Side-chain preferences of a minibinder against a DUF2059 domain-containing protein

The binder covers a largely helical surface, rich in methionine, phenylalanine and leucine, on a DUF2059 domain-containing protein from Flavobacteriales. It is a 64-residue minibinder that meets this surface with two helices. All structures here are computed, and each outcome is a prediction of how binding changes, with no measurement behind it.

Target sequence: MRKIFLMLFIVCSSSLVFSQDDSYKELLVEFMKSQGTLETMDSTFEQLSGMFGGMVDKEKLDAFKKEMFEDLVDVLAPIYKKHLTEQDLKDAVAMFNTPIGKKIAEKNPIIAKETMTASMSWGMDLGAKMQELMN

Starting binder sequence: SREELIEELLSLIAQAIITAGMIPDLEAAGNPDNDDLIEYLAEQYPELYERIQEVIEEIRRLDQ

Here is the predicted structure of the unmutated complex.
């Protein structure tokens, strides 16, 4: 039984090595990291899950976080692949490794947080201005 | 039920993460054709945040 299981594992591993989709997904993750997208998503998850106050088991939250990000890459890869090649992703990663690219990646989580707050204030302010115009 | 509310909460978290993650990428691209999408996403995040808070409060009431 364990010898058969080991043989199946080896065959499955060989199939994964030959998959072009796995290579693209790895580049996509590197691209998202270089843009600061993953850092923004990670900081957003920590902010929102911090509101749970022990309501959801920590092991369940950690498992959900891992599964969610893996599933997200699986969903995004075919969408990106329609528009960007592997070489395009490599070139983009190289661009974001420049000094300004690194600064953008560092600042993205901060800007996203401030954008969310500003969007809430902006929506309230717009509503008040519309009401004033209608009067 | 509590289980249904937890499932909704986790789904809302996933939606909020995608919404928050997309805005910086679209802004960095600098393409004005994306301005309507950026505005749509910026409008959706406060709604998701509000619903998350409501679901949390409902779960807390069940746990009393």
């Amino acid at each position: 039984m364990r010898k058969i299981f080991l043989m199946l594992f080896i065959v499955c591993s060989s199939s994964l090595v030959f998959s072009q989709d796995d290579s693209y997904k790895e580049l996509l993750v590197e691209f998202m990291k270089s843009q600061g997208t993953l850092e923004t998503m990670d900081s957003t998850f920590e902010q929102l899950s911090g509101m749970f106050g022990g309501m959801v088991d920590k092991e369940k939250l950690d498992a959900f976080k891992k599964e969610m990000f893996e599933d997200l890459v699986d969903v995004l890869a075919p969408i990106y692949k329609k528009h960007l090649t592997e070489q395009d992703l490599k070139d983009a990663v190289a661009m974001f490794n420049t000094p300004i690219g690194k600064k953008i990646a560092e600042k993205n989580p901060i800007i996203a947080k401030e954008t969310m707050t500003a969007s809430m204030s902006w929506g309230m302010d717009l509503g008040a201005k519309m009401q004033e115009l209608m009067n | 039920s509590r289980e249904e509310l937890i499932e909704e909460l986790l789904s809302l978290i996933a939606q909020a993460i995608i919404t928050a993650g997309m805005i910086p990428d679209l802004e960095a691209a600098g393409n004005p054709d994306n301005d309507d999408l950026i505005e749509y996403l910026a409008e959706q995040y406060p709604e998701l945040y509000e619903r998350i808070q409501e679901v949390i409060e409902e779960i807390r009431r069940l746990d009393q």

Each trial mutates the working design, meaning the best variant so far, and is compared with it. The starting binder is the first working design.

1. The first trial puts methionine in place of Tyr45, a residue of the binder's second helix that rests against target Met116. The variant is predicted to bind more weakly. Its position on the target cannot be modelled with confidence, so there are no reliable new contacts to explain the result.

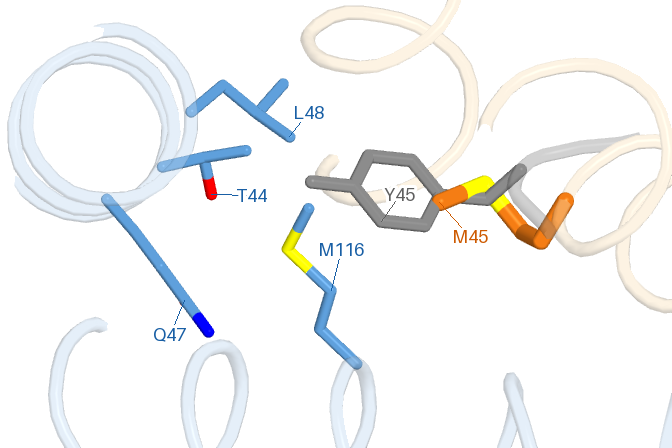
Methionine (orange) in place of binder Tyr45 (gray), with target Thr44, Gln47, Leu48 and Met116 in blue. The close-ups each come from a single predicted structure, whose polar contacts are dashed; the description keeps to bonds found in a majority of the models.

2. Valine goes in place of Ile17, which projects from the first helix toward target Met41, Thr44, Phe45 and Met68. This variant is predicted to bind more tightly and becomes the working design. Valine keeps those partners and adds target Phe69, although binder Arg2 loses its hydrogen bond to the backbone of target Met55. A branched side chain shorter by one carbon may settle more easily into this mostly nonpolar patch.

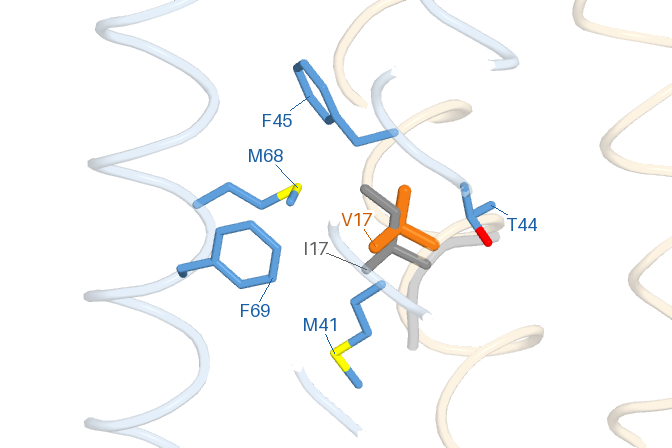
Valine in place of binder Ile17, with target Met41, Thr44, Phe45, Met68 and Phe69.

3. One helical turn away, binder Ile13 touches target Phe45, Leu48 and Phe52. With valine in its place, the binder is predicted to bind more tightly, and the mutation is carried forward. Valine meets the same residues, while binder Arg2 and Arg60 gain hydrogen bonds to the backbones of target Met55 and Met51, respectively. Less bulk here perhaps lets both helices seat better.

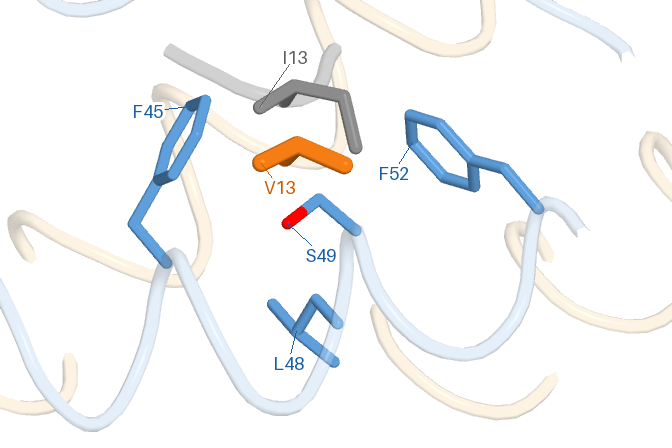
Valine in place of binder Ile13, with target Phe45, Leu48, Ser49 and Phe52.

4. Glutamate is tried in place of Arg2, whose hydrogen bond reaches the backbone of target Met55 in a loop. Predicted binding is about the same, and the working design keeps arginine. Glutamate finds no lasting partner, and binder Ile6 loses contact with target Val56, which suggests that these peripheral interactions contribute little.

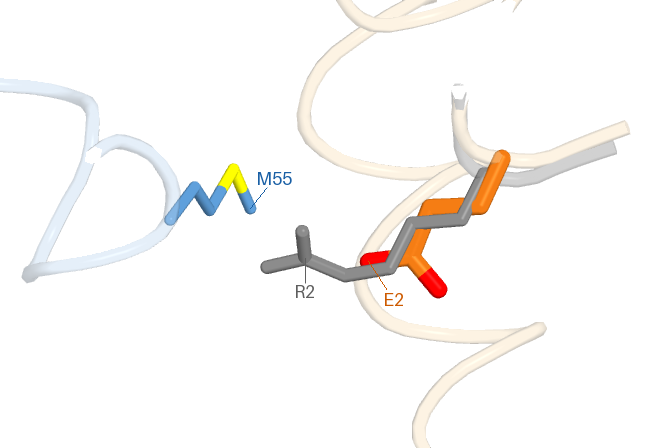
Glutamate in place of binder Arg2, with target Met55.

5. This trial combines isoleucine in place of Leu10 with glutamate in place of Tyr49. The leucine lies against target Phe52 and Phe64, and the tyrosine, on the second helix, against target Leu48, Met51 and Met120. The double mutant is predicted to bind more weakly. The binder shifts, leaving Ile10 with only Phe64 and Glu49 grazing target Gln47 and Leu48. Binder Tyr45 gains target Thr44, but the Arg2 hydrogen bond goes, as does the contact of binder Ala14 with target Met68. A charge probably suits this nonpolar surface poorly, though the two mutations cannot be judged separately.

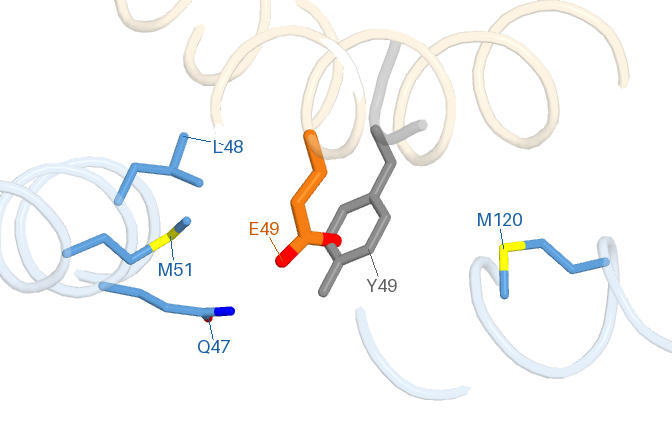
Glutamate in place of binder Tyr49, with target Gln47, Leu48, Met51 and Met120.

6. Asparagine goes in place of Ile56, which sits on the second helix against target Met51, Phe52 and Met55. The resulting binder is predicted to bind more weakly. Asparagine trades that packing for a hydrogen bond to the Met51 backbone, and binder Ile6 parts from target Val56. The polar bond apparently does not repay the lost hydrophobic burial.

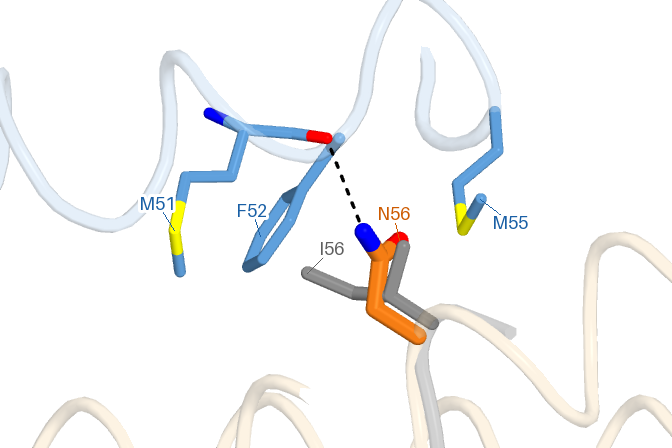
Asparagine in place of binder Ile56, with target Met51, Phe52 and Met55.

7. On the binder's first helix, Ala16 only brushes target Thr44 and Leu48. Threonine in its place gives a variant that is predicted to bind more weakly. The new side chain makes fuller contact with Leu48, so the contacts alone do not explain the loss. Pressing a hydroxyl against leucine may be costly, as may threonine's lower helix propensity.

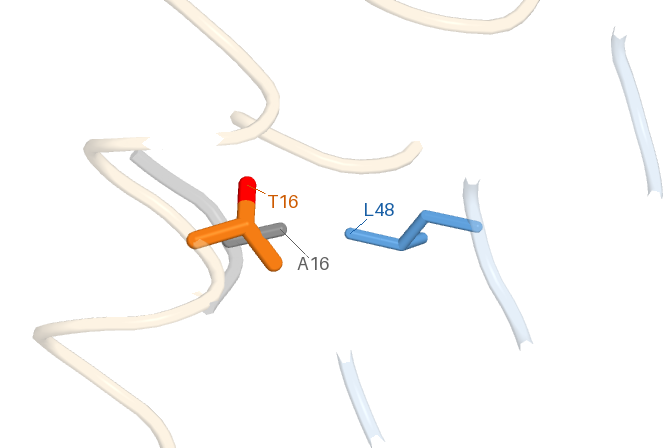
Threonine in place of binder Ala16, with target Leu48.

8. Lysine is put in place of Arg60, which donates a hydrogen bond from the end of the second helix to the backbone of target Met51. The binder is predicted to bind about as tightly as before, and arginine stays. Lysine lacks that bond and leans on target Met55 instead, so one modest interaction may be replacing another.

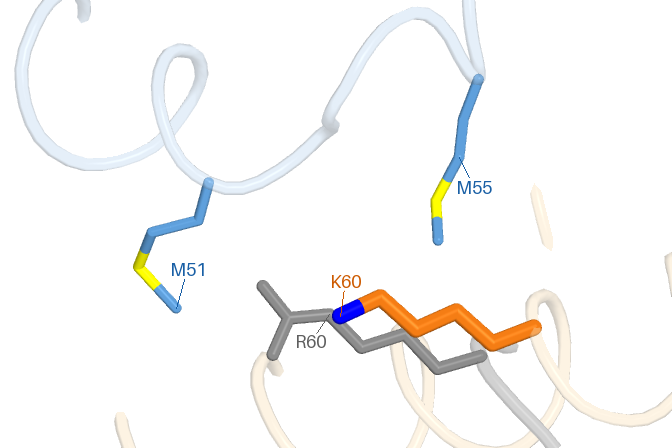
Lysine in place of binder Arg60, with target Met51 and Met55.

9. The mutation here is threonine in place of Ala20, a first-helix residue touching target Thr44. Predicted binding is essentially unchanged, and alanine is retained. Threonine preserves the contact and adds a hydrogen bond to Thr44, which may only offset the bonds to water that both hydroxyls give up.

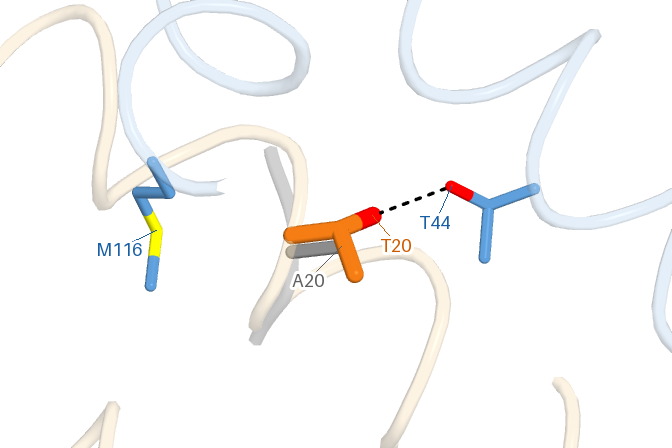
Threonine in place of binder Ala20, with target Thr44 and Met116.

10. Toward the end of the first helix, histidine goes in place of Pro24 and valine in place of Ala28. The proline just skims target Ala112, and the alanine has no consistent partner. This variant is predicted to bind much more tightly, and both mutations enter the working design. His24 lies against target Gly36, Thr37 and Thr40, hydrogen bonding to Thr40 and to the backbones of Gln35 and Gly36. Val28 nestles among target Gln35, Phe96, Ala105 and Pro109, and its backbone hydrogen bonds to Asn108. Elsewhere, binder Tyr45 gains target Thr44, while binder Pro46 leaves target Met120. The enlarged interface probably explains the gain, and removing proline may steady the helix, but neither mutation is tested alone.

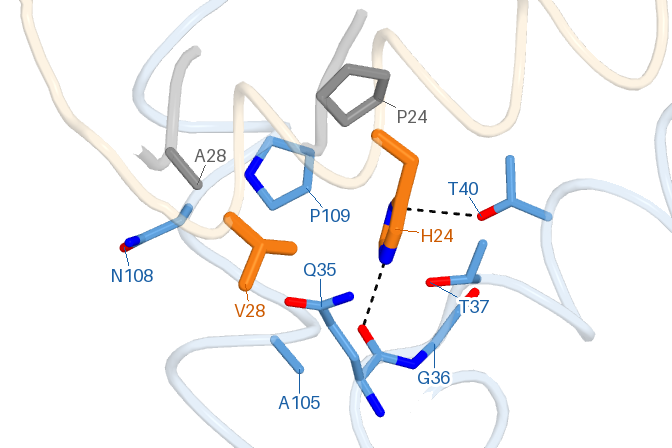
Histidine and valine in place of binder Pro24 and Ala28, with target Gln35, Gly36, Thr37, Thr40, Ala105, Asn108 and Pro109.

11. Tryptophan is tried in place of Leu9, which meets target Phe52 from the first helix. The mutant is predicted to bind much more weakly. The indole reaches target Ser49 and Leu61 as well as Phe52, and binder Ile59 gains Phe52. However, binder Leu10 and Val13 both lose Phe52, and binder Tyr45 loses target Thr44. The large ring seems to make its contacts at its neighbours' expense.

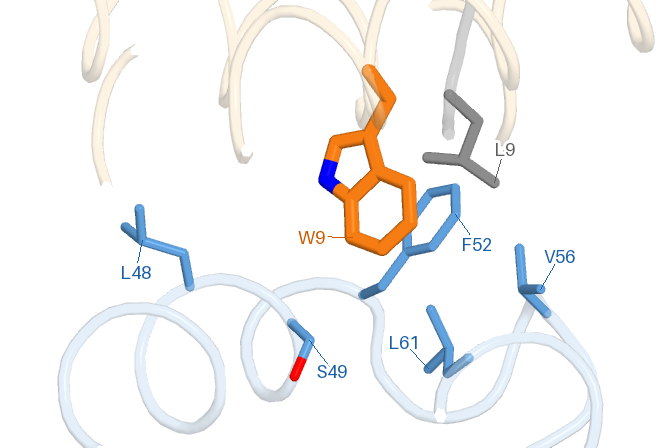
Tryptophan in place of binder Leu9, with target Leu48, Ser49, Phe52, Val56 and Leu61.

12. Binder Tyr45 now rests on target Thr44. With serine in its place, the design is predicted to bind far more weakly. Serine makes no stable contact with the target, and binder Tyr49 exchanges target Met51 for Met116. Binder Val17 gains target Phe69, and binder His24 a hydrogen bond to target Asn108. These gains apparently cannot replace the tyrosine ring, which may help position the second helix.

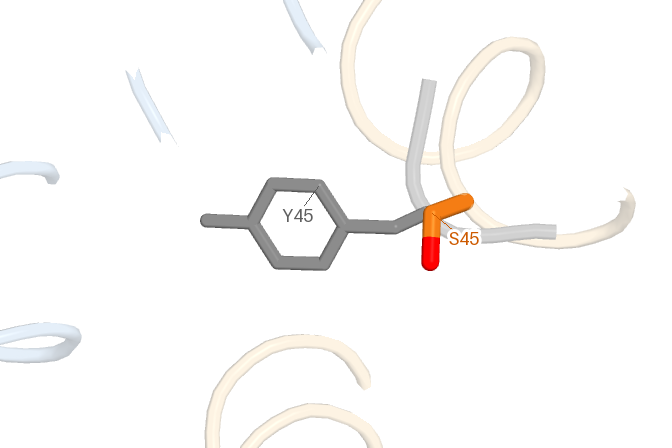
Serine in place of binder Tyr45, with the previous binder superimposed on the new pose and no target residue near enough to draw.

13. Phenylalanine goes in place of Val17, which contacts target Met41, Thr44, Phe45 and Met68. The variant is predicted to bind much more weakly. The ring gives up Thr44 and extends to target Phe69 and Leu72, while binder Leu10 loses target Phe52. Since valine also outranks isoleucine here, limited room is the likely reason.

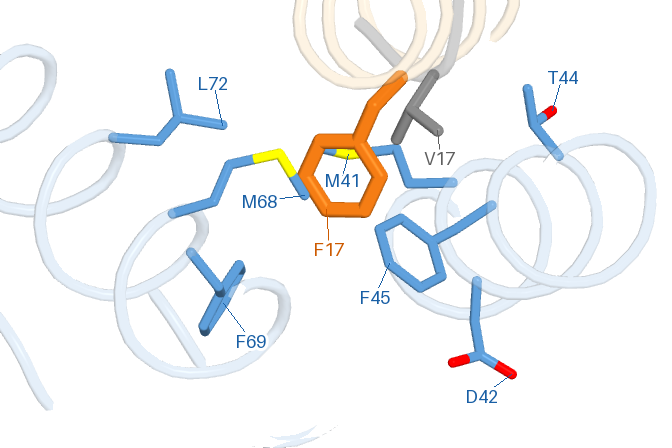
Phenylalanine in place of binder Val17, with target Met41, Thr44, Phe45, Met68, Phe69 and Leu72.

14. On the second helix, leucine goes in place of both Tyr45 and Gln53, which touch target Thr44 and Met51, respectively. Together they give a binder that is predicted to bind more weakly. Leu53 still meets Met51, but Leu45 has no settled partner and binder Tyr49 loses Met51. The other results at position 45 cast suspicion on the loss of tyrosine, although this trial does not isolate it.

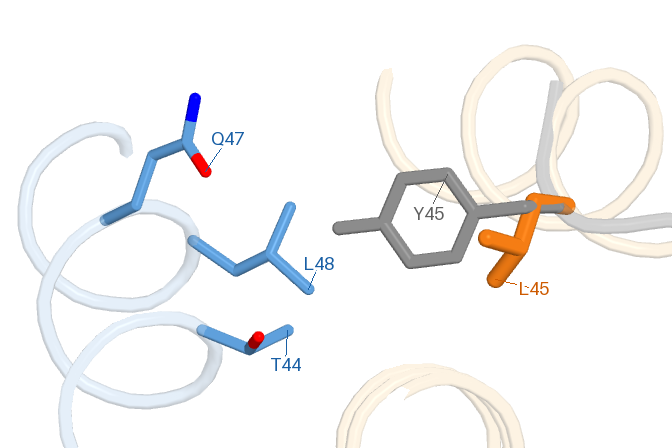
Leucine in place of binder Tyr45, with target Thr44, Gln47 and Leu48.

15. Methionine is put in place of Gln53, again the neighbour of target Met51. Predicted binding stays about level, so glutamine remains. Methionine makes the same contact, suggesting that a side chain of this length serves whether its tip is polar or not.

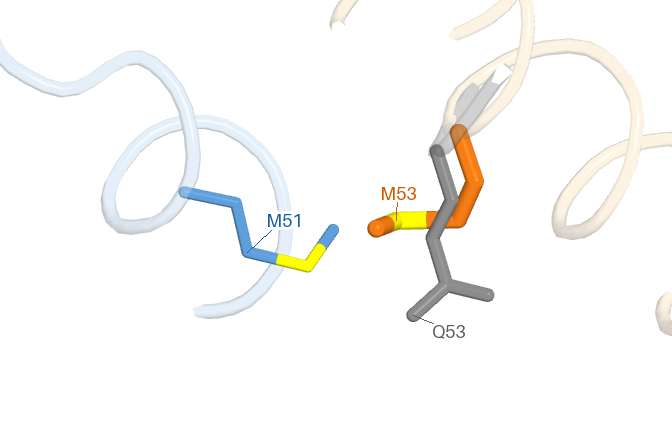
Methionine in place of binder Gln53, with target Met51.

16. Serine goes in place of Ile18, a first-helix residue lying against target Leu72. The variant is predicted to bind about as tightly as the working design, which stays as it is. Serine has no persistent target contact, so the packing against Leu72 appears dispensable.

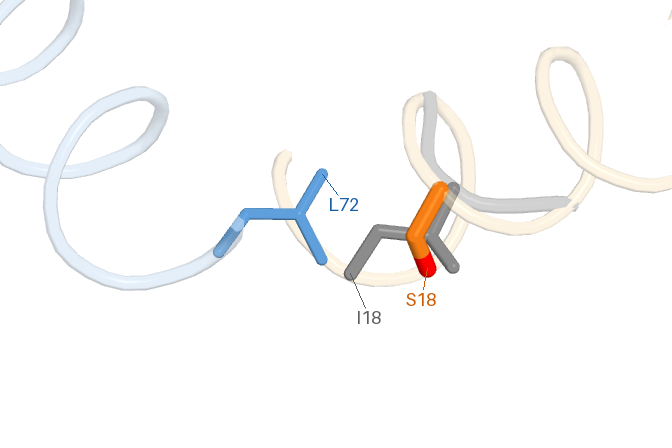
Serine in place of binder Ile18, with target Leu72.

The best design overall is that of trial 10, carrying valine in place of Ile13, Ile17 and Ala28, and histidine in place of Pro24. It is predicted to bind much more tightly than the starting binder, and its interface is modelled with confidence.

Final binder sequence: SREELIEELLSLVAQAVITAGMIHDLEVAGNPDNDDLIEYLAEQYPELYERIQEVIEEIRRLDQ

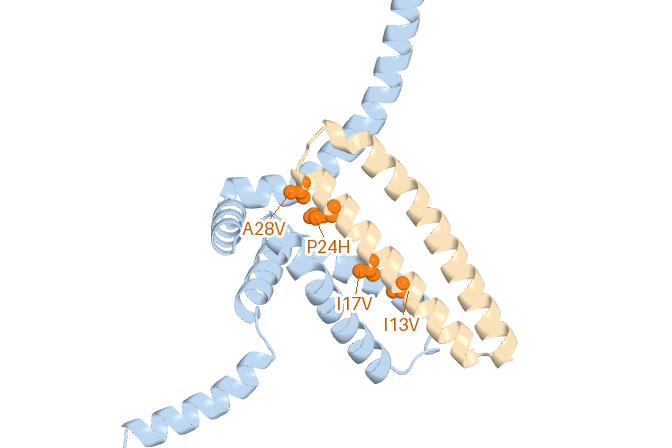
The whole final complex, with the target in pale blue, the binder in pale orange and the side chains that differ from the start as orange spheres.

Against this target, the predictions favor compact hydrophobic side chains along the binder's first helix. Valines at positions 13 and 17 face the patch formed by target Met41, Phe45, Leu48, Phe52 and Met68, while leucines at 9 and 10 close around Phe52. Histidine at 24 and valine at 28, taken as a pair, extend the interface with hydrogen bonds around target Gln35 to Thr40 and packing against Phe96, Ala105 and Pro109. On the second helix, the predictions favor tyrosine at 45, nonpolar isoleucine at 56 and, less certainly, tyrosine at 49.

Binder positions 2, 18, 20, 53 and 60 each tolerate the single mutation tried there. The predictions disfavor large aromatic rings at 9 and 17, threonine at 16, asparagine at 56, nonaromatic replacements at 45 and possibly a negative charge at 49. Added contacts do not by themselves improve predicted binding, and side chains seem to do best when they fit the available space and leave the surrounding hydrophobic packing intact.